Researcher: How does a small helical binder grip a surface rich in glutamine, threonine and exposed backbone, where water competes for every hydrogen bond? The target is an HNH endonuclease from Cyanobacteriota.

Target sequence: MTDETRQEIAKILEKELSLRKVIPARRKGQGFQSFSEFKRTIGSAGTGYAWHHIVGQTTSNLQKFGAPAIHHTGNIVKLEHGKNTIHQEITNFYNSIQPDLTGSDRMTVRQWVGTQSFEEQQDFGIRVIKVIGGTV

Starting binder: ESFYQKFKKMSKEDKKLILELVVRIEELAERLAKNKKMSEEEMNAYIFGPLEKKFQKLFKKYGLTKNDFEEIEEDAHNYRDYFDQ

The predicted pose of the binder on its target:
């Protein structure tokens, strides 16, 4: 994915957020006190896949929202992992600086989304996965 | 360049040190689930603690940034699998 493509994705996401109401948090399913408990109960993602948190498992988010909200079956999806995969492209997008989306030329998309509510972070993360071509 | 791409280029010894960092991140996450009373300074001391000099040297060697650390945090649970690839 090129820088120009990431900029186009950011413009699409900015427009979608301006036109749509935030989707309520995914509450059906099971929350766990740790990722280890999630993996023990739900299983591994399998060869060629990785478990991906929609609202990221940063220390800030764990403190703000609690482990059961973060390690929740509604907040974790299975994505193809490796070179040129959707998981890598989502990571690359979150690492990028997108002023058209965030209003900042200094914050990464990850840093910017991390300032928002759980519902806002989850809604955004679902939209990112869908735009890049993943399944939620 | 993502942290995952930097990790793939690391020596085996340096990759093992990243796995040590990952273990400490995972242990902190479990502590926060039980207690939730830690400052940013306390969390950093917990993660880097007795290996701080080794982590500082590693971060300087590969030009690792705050963005790289944040990527590691979000993806920490996958790094054992990445090590075996």
């Amino acid at each position: 994915m090129t820088d120009e493509t990431r900029q186009e994705i950011a413009k699409i996401l900015e427009k979608e957020l301006s036109l749509r109401k935030v989707i309520p948090a995914r509450r059906k399913g099971q929350g766990f006190q740790s990722f280890s408990e999630f993996k023990r109960t739900i299983g591994s993602a399998g060869t060629g896949y990785a478990w991906h948190h929609i609202v990221g498992q940063t220390t800030s988010n764990l403190q703000k929202f609690g482990a059961p909200a973060i390690h929740h079956t509604g907040n974790i999806v299975k994505l193809e992992h490796g070179k040129n995969t959707i998981h890598q492209e989502i990571t690359n997008f979150y690492n990028s600086i997108q002023p058209d989306l965030t209003g900042s030329d200094r914050m990464t998309v990850r840093q910017w989304v991390g300032t928002q509510s759980f519902e806002e972070q989850q809604d955004f993360g679902i939209r990112v996965i869908k735009v890049i071509g993943g399944t939620v | 360049e993502s942290f995952y791409q930097k990790f793939k280029k690391m020596s085996k010894e340096d990759k093992k040190l990243i796995l040590e960092l990952v273990v400490r991140i995972e242990e902190l996450a479990e502590r926060l689930a039980k207690n939730k009373k830690m400052s940013e300074e306390e969390m950093n001391a917990y993660i880097f603690g007795p290996l701080e000099k080794k982590f500082q040297k590693l971060f300087k060697k590969y030009g690792l940034t705050k963005n790289d650390f944040e990527e590691i945090e979000e993806d920490a649970h996958n790094y054992r699998d990445y090590f075996d690839q």

Modeller: It has to replace that water with well-placed partners. The structures here are computed, and every binding outcome is a judgement of those models, with nothing measured. Initially, the binder's fifth helix runs along target W51, Q57 to T59, N95, R110 and Q111, while binder L32, M38 and M43 meet target Q63. Each trial is compared with the baseline, the best design so far.

Researcher: Take the claim that K36->P + E74->D would impair recognition of the target. True?

Modeller: Not true; predicted recognition improves, and this becomes the baseline. Binder K36 only grazes target Q63, whereas proline hydrogen-bonds to it through its own backbone. The shorter D74 keeps the salt bridge to target R110 and adds a hydrogen bond to the target's Q57 backbone. Either replacement could account for the gain.

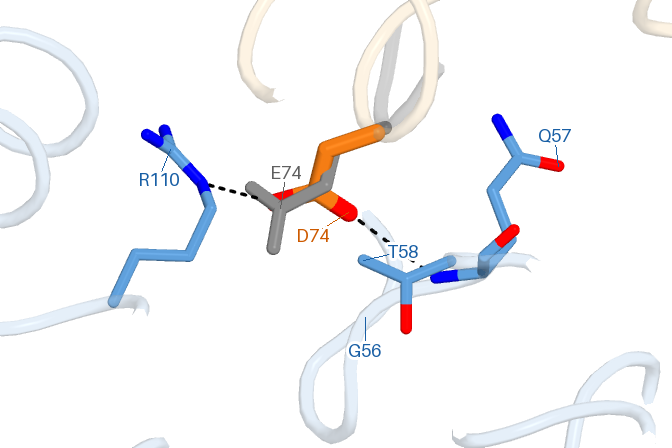
E74->D beside target G56, Q57, T58 and R110, with the old side chain gray, the new one orange and target residues blue. Dashes in these pictures mark polar contacts in a single prediction; a bond that most other predictions lack is treated as absent in the text.

Researcher: Does Y4->W + E71->D + E73->L + D81->E enhance binding?

Modeller: No, predicted binding falls sharply, and the binder cannot be placed reliably. Leucine cannot make E73's hydrogen bonds to target T59, and D71 may be too short to reach target N95. Both are plausible causes, though neither is isolated.

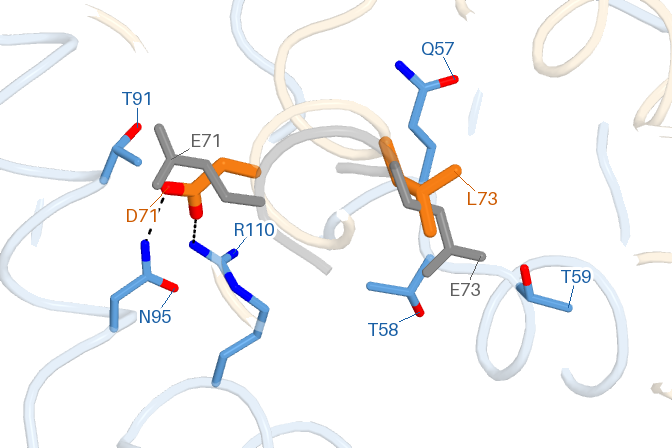
E71->D and E73->L near target T58, T59, N95 and R110.

Researcher: Good or bad for binding: E30->D + D81->N?

Modeller: Very bad, by prediction. The shortened D30 scarcely reaches target S34, and neutral N81 loses the salt bridge to target K39. Binder N67 and E70 also let go of target Q111, so the damage may involve a wider shift.

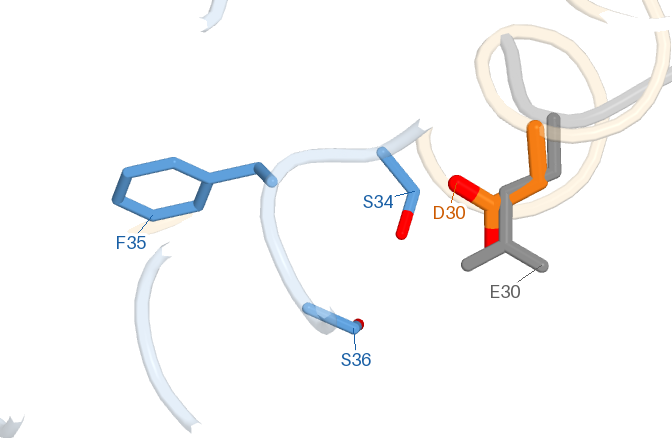
E30->D beside target S34, F35 and S36.

Researcher: With E30->K, would the binder hold the target more firmly?

Modeller: No, about as firmly in the model, so E30 stays. Lysine rests against target S34 as glutamate does, suggesting that charge matters little to this contact.

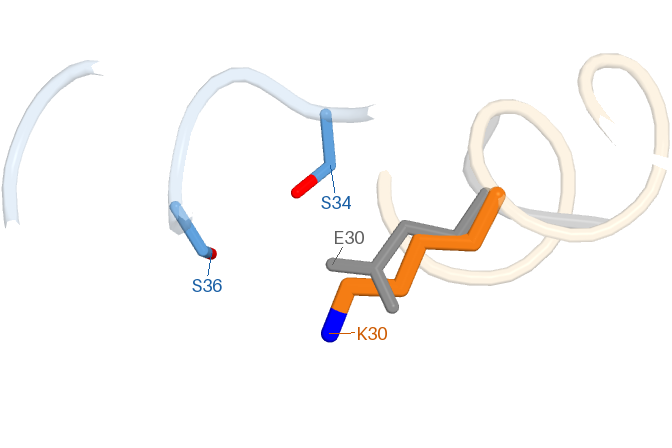
E30->K beside target S34 and S36.

Researcher: Is the Q5->E variant a stronger binder?

Modeller: No, it is expected to bind about as well, and the baseline stands. Neither side chain at this first-helix position makes lasting contact with the target.

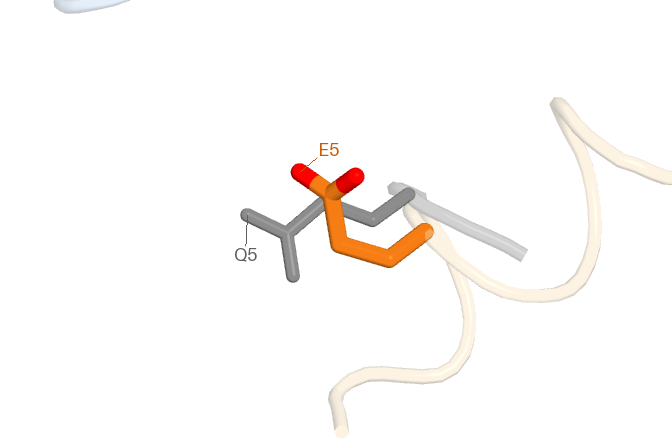
Q5->E, with no target residue close enough to draw.

Researcher: Suppose I say H77->E would impair recognition. True?

Modeller: True, predicted recognition suffers greatly. Binder H77, in the fifth helix, lies against target F35 and hydrogen-bonds to target Q57 and the W51 backbone. Glutamate still touches F35 and gains a salt bridge to target K39, but loses those hydrogen bonds. The new charge pair apparently cannot replace histidine, whose ring can donate a hydrogen bond as well as accept one.

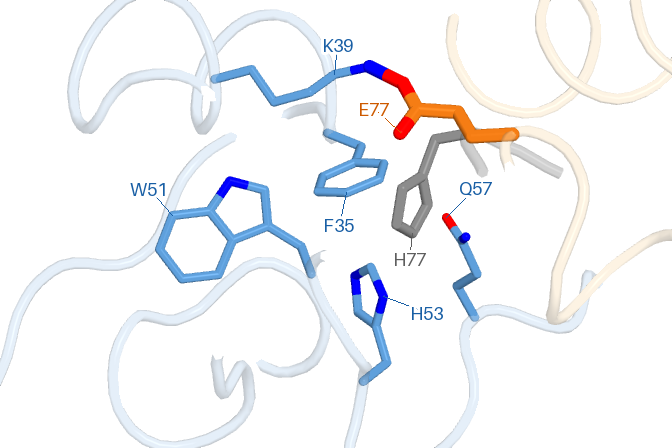
H77->E among target F35, K39, W51, H53 and Q57.

Researcher: Does L32->F + E73->K + N78->D + D81->E enhance binding?

Modeller: No, it greatly reduces predicted binding and leaves no trustworthy arrangement of the complex. Phenylalanine may crowd L32's spot against target T59 and Q63, K73 reverses the charge beside T59, and D78 may disrupt asparagine's bond to the target's W51 backbone. Their effects cannot be separated.

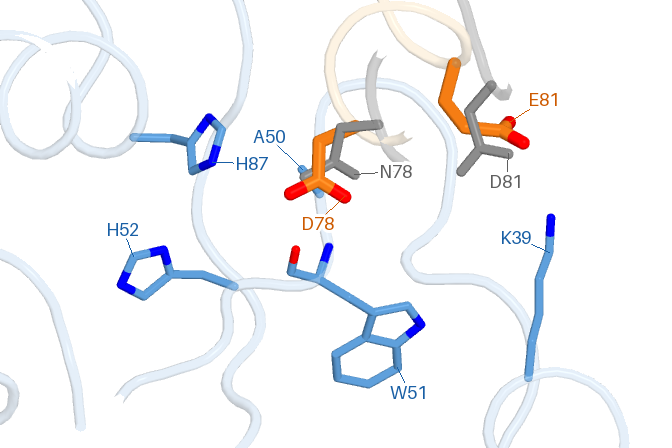
N78->D and D81->E laid onto the earlier design's pose, near target K39, W51, H52 and H87.

Researcher: Is L32->K + E70->K + E71->Q + H77->F good or bad for binding?

Modeller: Very bad in the prediction, with the binder's position left uncertain. Phenylalanine keeps a ring at binder position 77 but lacks histidine's hydrogen-bonding nitrogens. K70 brings positive charge near target R110, and K32 puts a charge into a nonpolar contact. Any of these could contribute.

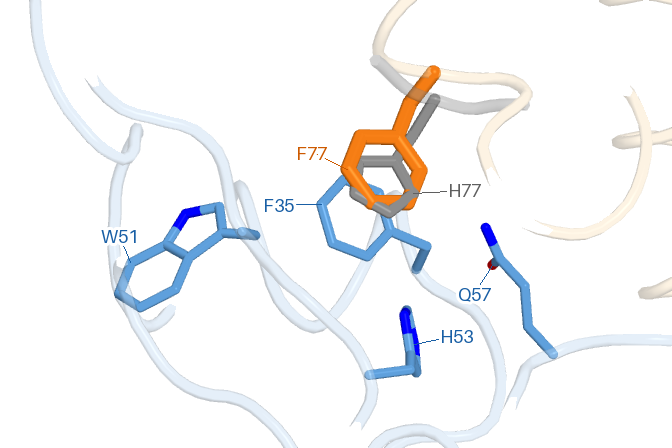
H77->F laid onto the earlier design's pose, among target F35, W51, H53 and Q57.

Researcher: Would Q5->E + H77->E give a firmer hold?

Modeller: No, a much looser one is predicted. This time E77 keeps a hydrogen bond to target Q57, yet again loses the W51 backbone, and binder E70 leaves target Q111. Since Q5->E alone is neutral, losing the histidine is the likely cause.

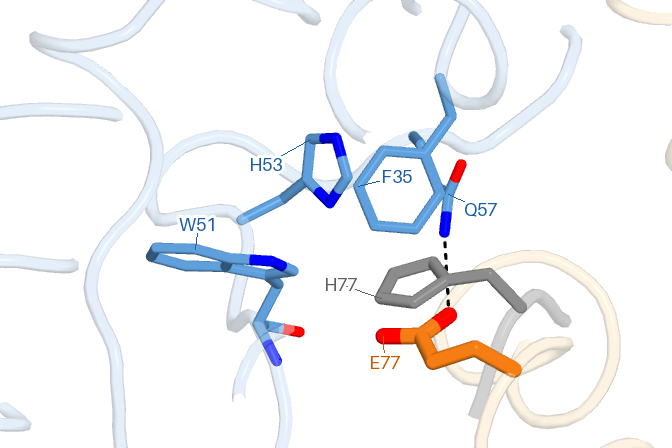
H77->E beside target F35, W51, H53 and Q57.

Researcher: Is Q5->E + E70->L + A76->Q + N78->V a stronger binder?

Modeller: Yes, it is predicted to be stronger and becomes the baseline. In the fifth helix, L70 trades glutamate's hydrogen bond to target Q111 for contact across target T58, R110 and Q111. Those polar residues have carbon-rich stretches that leucine can cover. Binder Q76 leans on target Q57, V78 exchanges the W51 backbone bond for contact with target H81, and N67 switches its hydrogen bonding from target Q111 to N95 and T108. No single replacement can claim the gain.

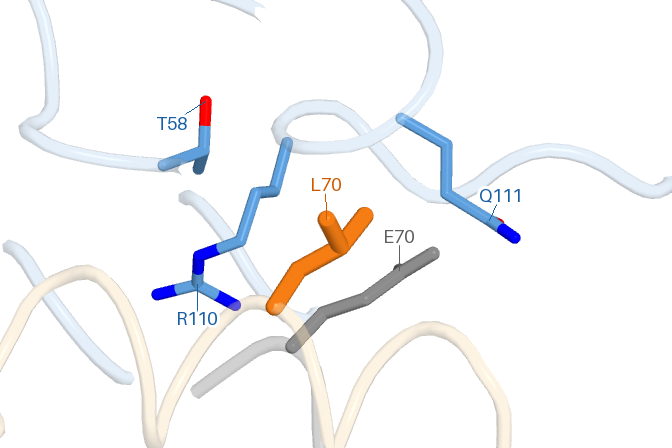
E70->L beside target T58, R110 and Q111.

Researcher: A29->I + L32->I + M38->L + E71->I would impair recognition: true?

Modeller: True, predicted recognition drops steeply, and no dependable docking emerges. Isoleucine cannot keep E71's hydrogen bond to target N95. In the binder's second helix, I29 adds bulk near target L62, and I32 changes the shape presented to target T59. These remain suspects only.

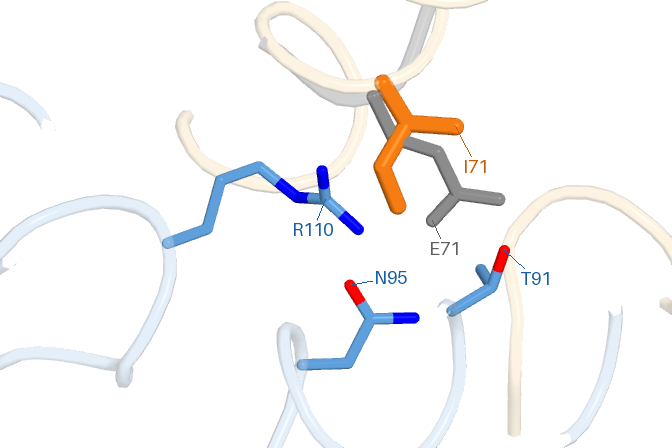
E71->I near target T91, N95 and R110.

Researcher: Does L28->E + A33->K + N67->F + L70->V enhance binding?

Modeller: No, computed binding is far weaker, with no settled placement. Binder N67 hydrogen-bonds to target N95, T108 and R110, which a phenylalanine side chain cannot do. Valine has less reach than L70, and E28 puts a charge where leucine covers target T59. The loss may be shared among them.

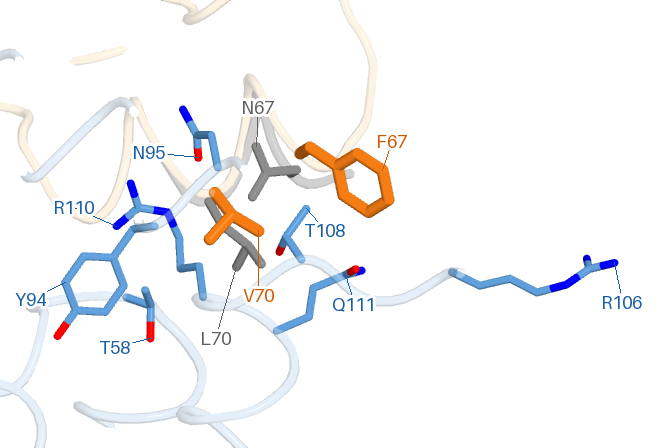
N67->F and L70->V near target T58, N95, T108, R110 and Q111.

Researcher: Good or bad: L32->N + L70->F?

Modeller: Very bad for predicted binding, and the complex has no clear geometry. Asparagine offers less nonpolar surface to target T59, while a rigid ring may fit poorly among target T58, R110 and Q111. At least one of these leucines seems hard to replace this way.

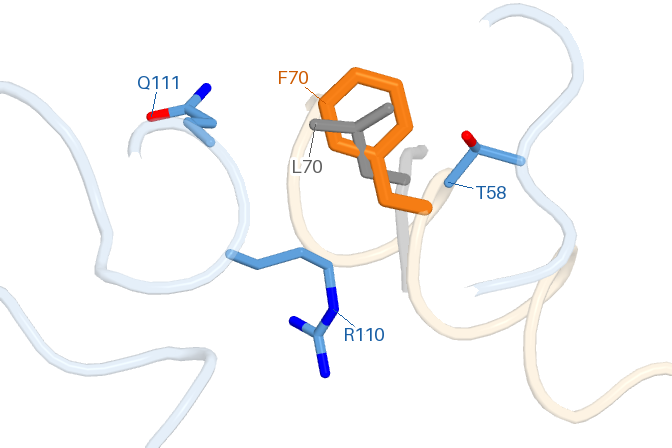
L70->F beside target T58, R110 and Q111.

Researcher: Would the binder hold on more firmly with D81->E?

Modeller: No, the modelled hold is about the same, so D81 stays. In this baseline it only brushes target K39, and glutamate finds no regular partner, so little seems to be at stake.

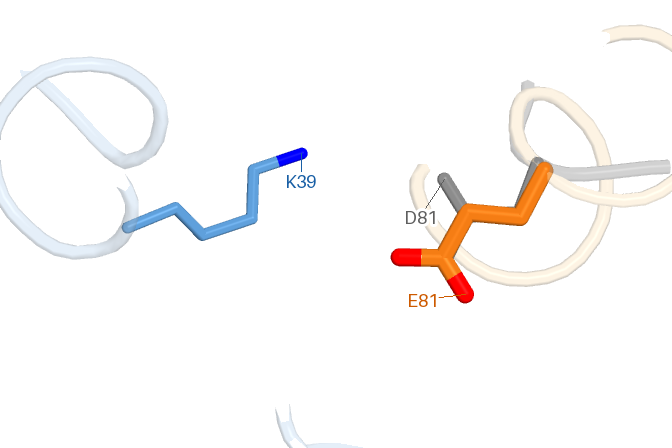
D81->E near target K39.

Researcher: Is the Q76->G variant a stronger binder?

Modeller: Yes, stronger by prediction, and it becomes the baseline. Glycine gives up Q76's contact with target Q57. Elsewhere, binder L32 regains target Q63, D74 meets target G56 but loses its R110 salt bridge, and binder D81 hydrogen-bonds to target H81. Glycine usually destabilizes helices, but removing bulk may let this one settle differently. The contacts do not fully explain the gain.

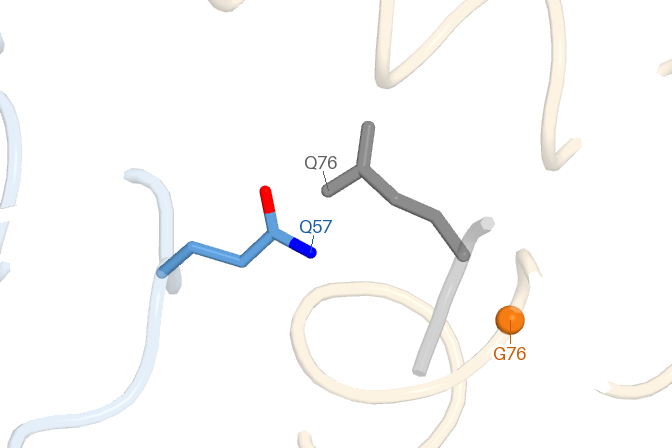
Q76->G beside target Q57.

Researcher: Is it true that E30->G + M38->T + M43->Q + L70->T would impair recognition?

Modeller: True, and severely, according to the model. The smaller T70 touches target R110 but loses T58 and Q111, while G30 loses target S34. Binder T38 keeps its backbone bond to target Q63, Q43 hydrogen-bonds to Q63, and the D74 salt bridge returns. Those polar contacts apparently cannot offset the losses, which include binder E73's bond to the target's T59 backbone.

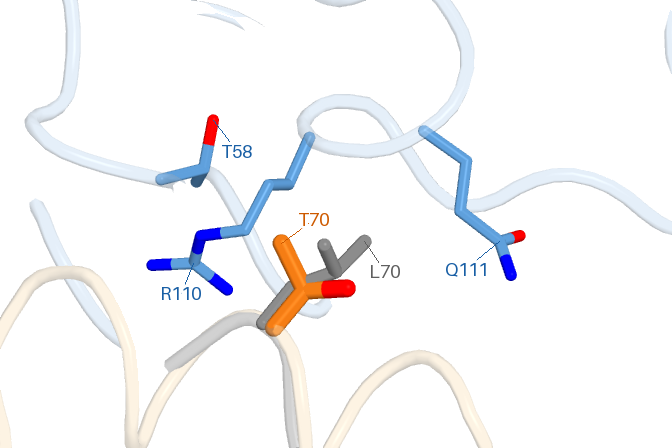
L70->T beside target T58, R110 and Q111.

Researcher: Does M38->L enhance binding?

Modeller: No, predicted binding is essentially unaltered, and M38 stays. This binder loop residue bonds to target Q63 through its backbone, which leucine supplies equally well.

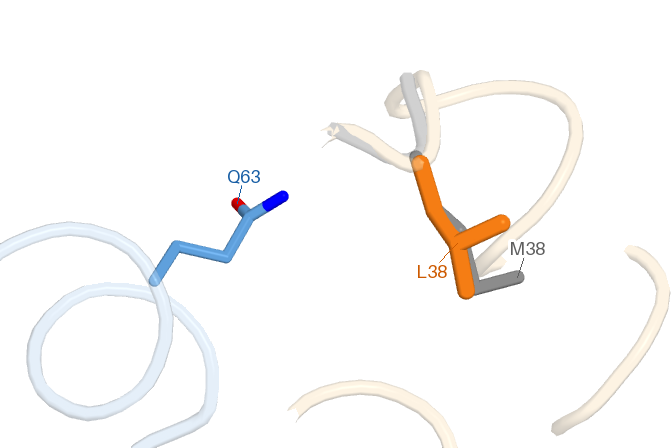
M38->L beside target Q63.

Researcher: Good or bad for binding: L28->Y + E30->S + N67->Q + D74->L?

Modeller: Very bad, as computed. Binder Y28 loses target T59, and Q67 loses asparagine's hydrogen bonds to target N95, T108 and R110. L74 touches target T58 and R110, but its side chain cannot bond to the Q57 backbone. Binder L32 and P36 also leave target Q63. New contacts around target F35, S36 and K39 suggest a shifted binder, with no single cause isolated.

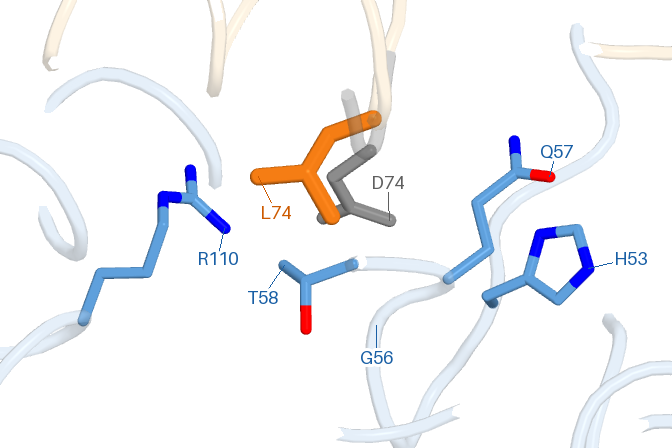
D74->L among target H53, G56, Q57, T58 and R110.

Researcher: Which design comes out best overall?

Modeller: The one from the Q76->G trial, with a confidently modelled interface and far better predicted binding than the start. Relative to the start, it carries Q5->E + K36->P + E70->L + E74->D + A76->G + N78->V.

Final binder: ESFYEKFKKMSKEDKKLILELVVRIEELAERLAKNPKMSEEEMNAYIFGPLEKKFQKLFKKYGLTKNDFLEIEDDGHVYRDYFDQ

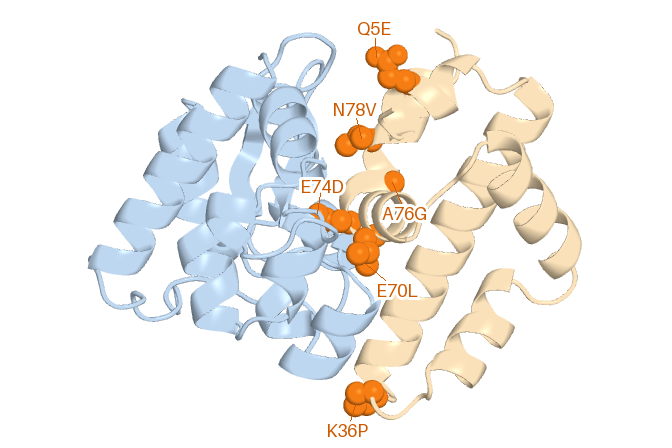
The whole final complex, target pale blue and binder pale orange, with side chains that differ from the start as orange spheres.

Researcher: So what does this target want from a binder?

Modeller: The predictions favor a helix with precisely placed hydrogen-bonding groups, flanked by moderately sized nonpolar side chains. The clearest case is binder H77, against target F35 and the W51 backbone. Evidence from combined replacements also favors N67 and E71 near target N95, E73 at target T59, and D74 at the target's Q57 backbone.

For nonpolar contact, the favored design has L70 across target T58, R110 and Q111, L28 and L32 over target T59, and V78 against target H81 and H87. The backbones of binder P36 and M38 hold target Q63, and glycine is preferred to glutamine at 76. Binder positions 5, 30, 38 and 81 each tolerate the replacement tried there alone.

The predictions argue against glutamate at 77 and, less directly, against making the hydrogen-bonding positions nonpolar or changing the size or polarity of those leucines. An added salt bridge does not by itself mean better predicted binding.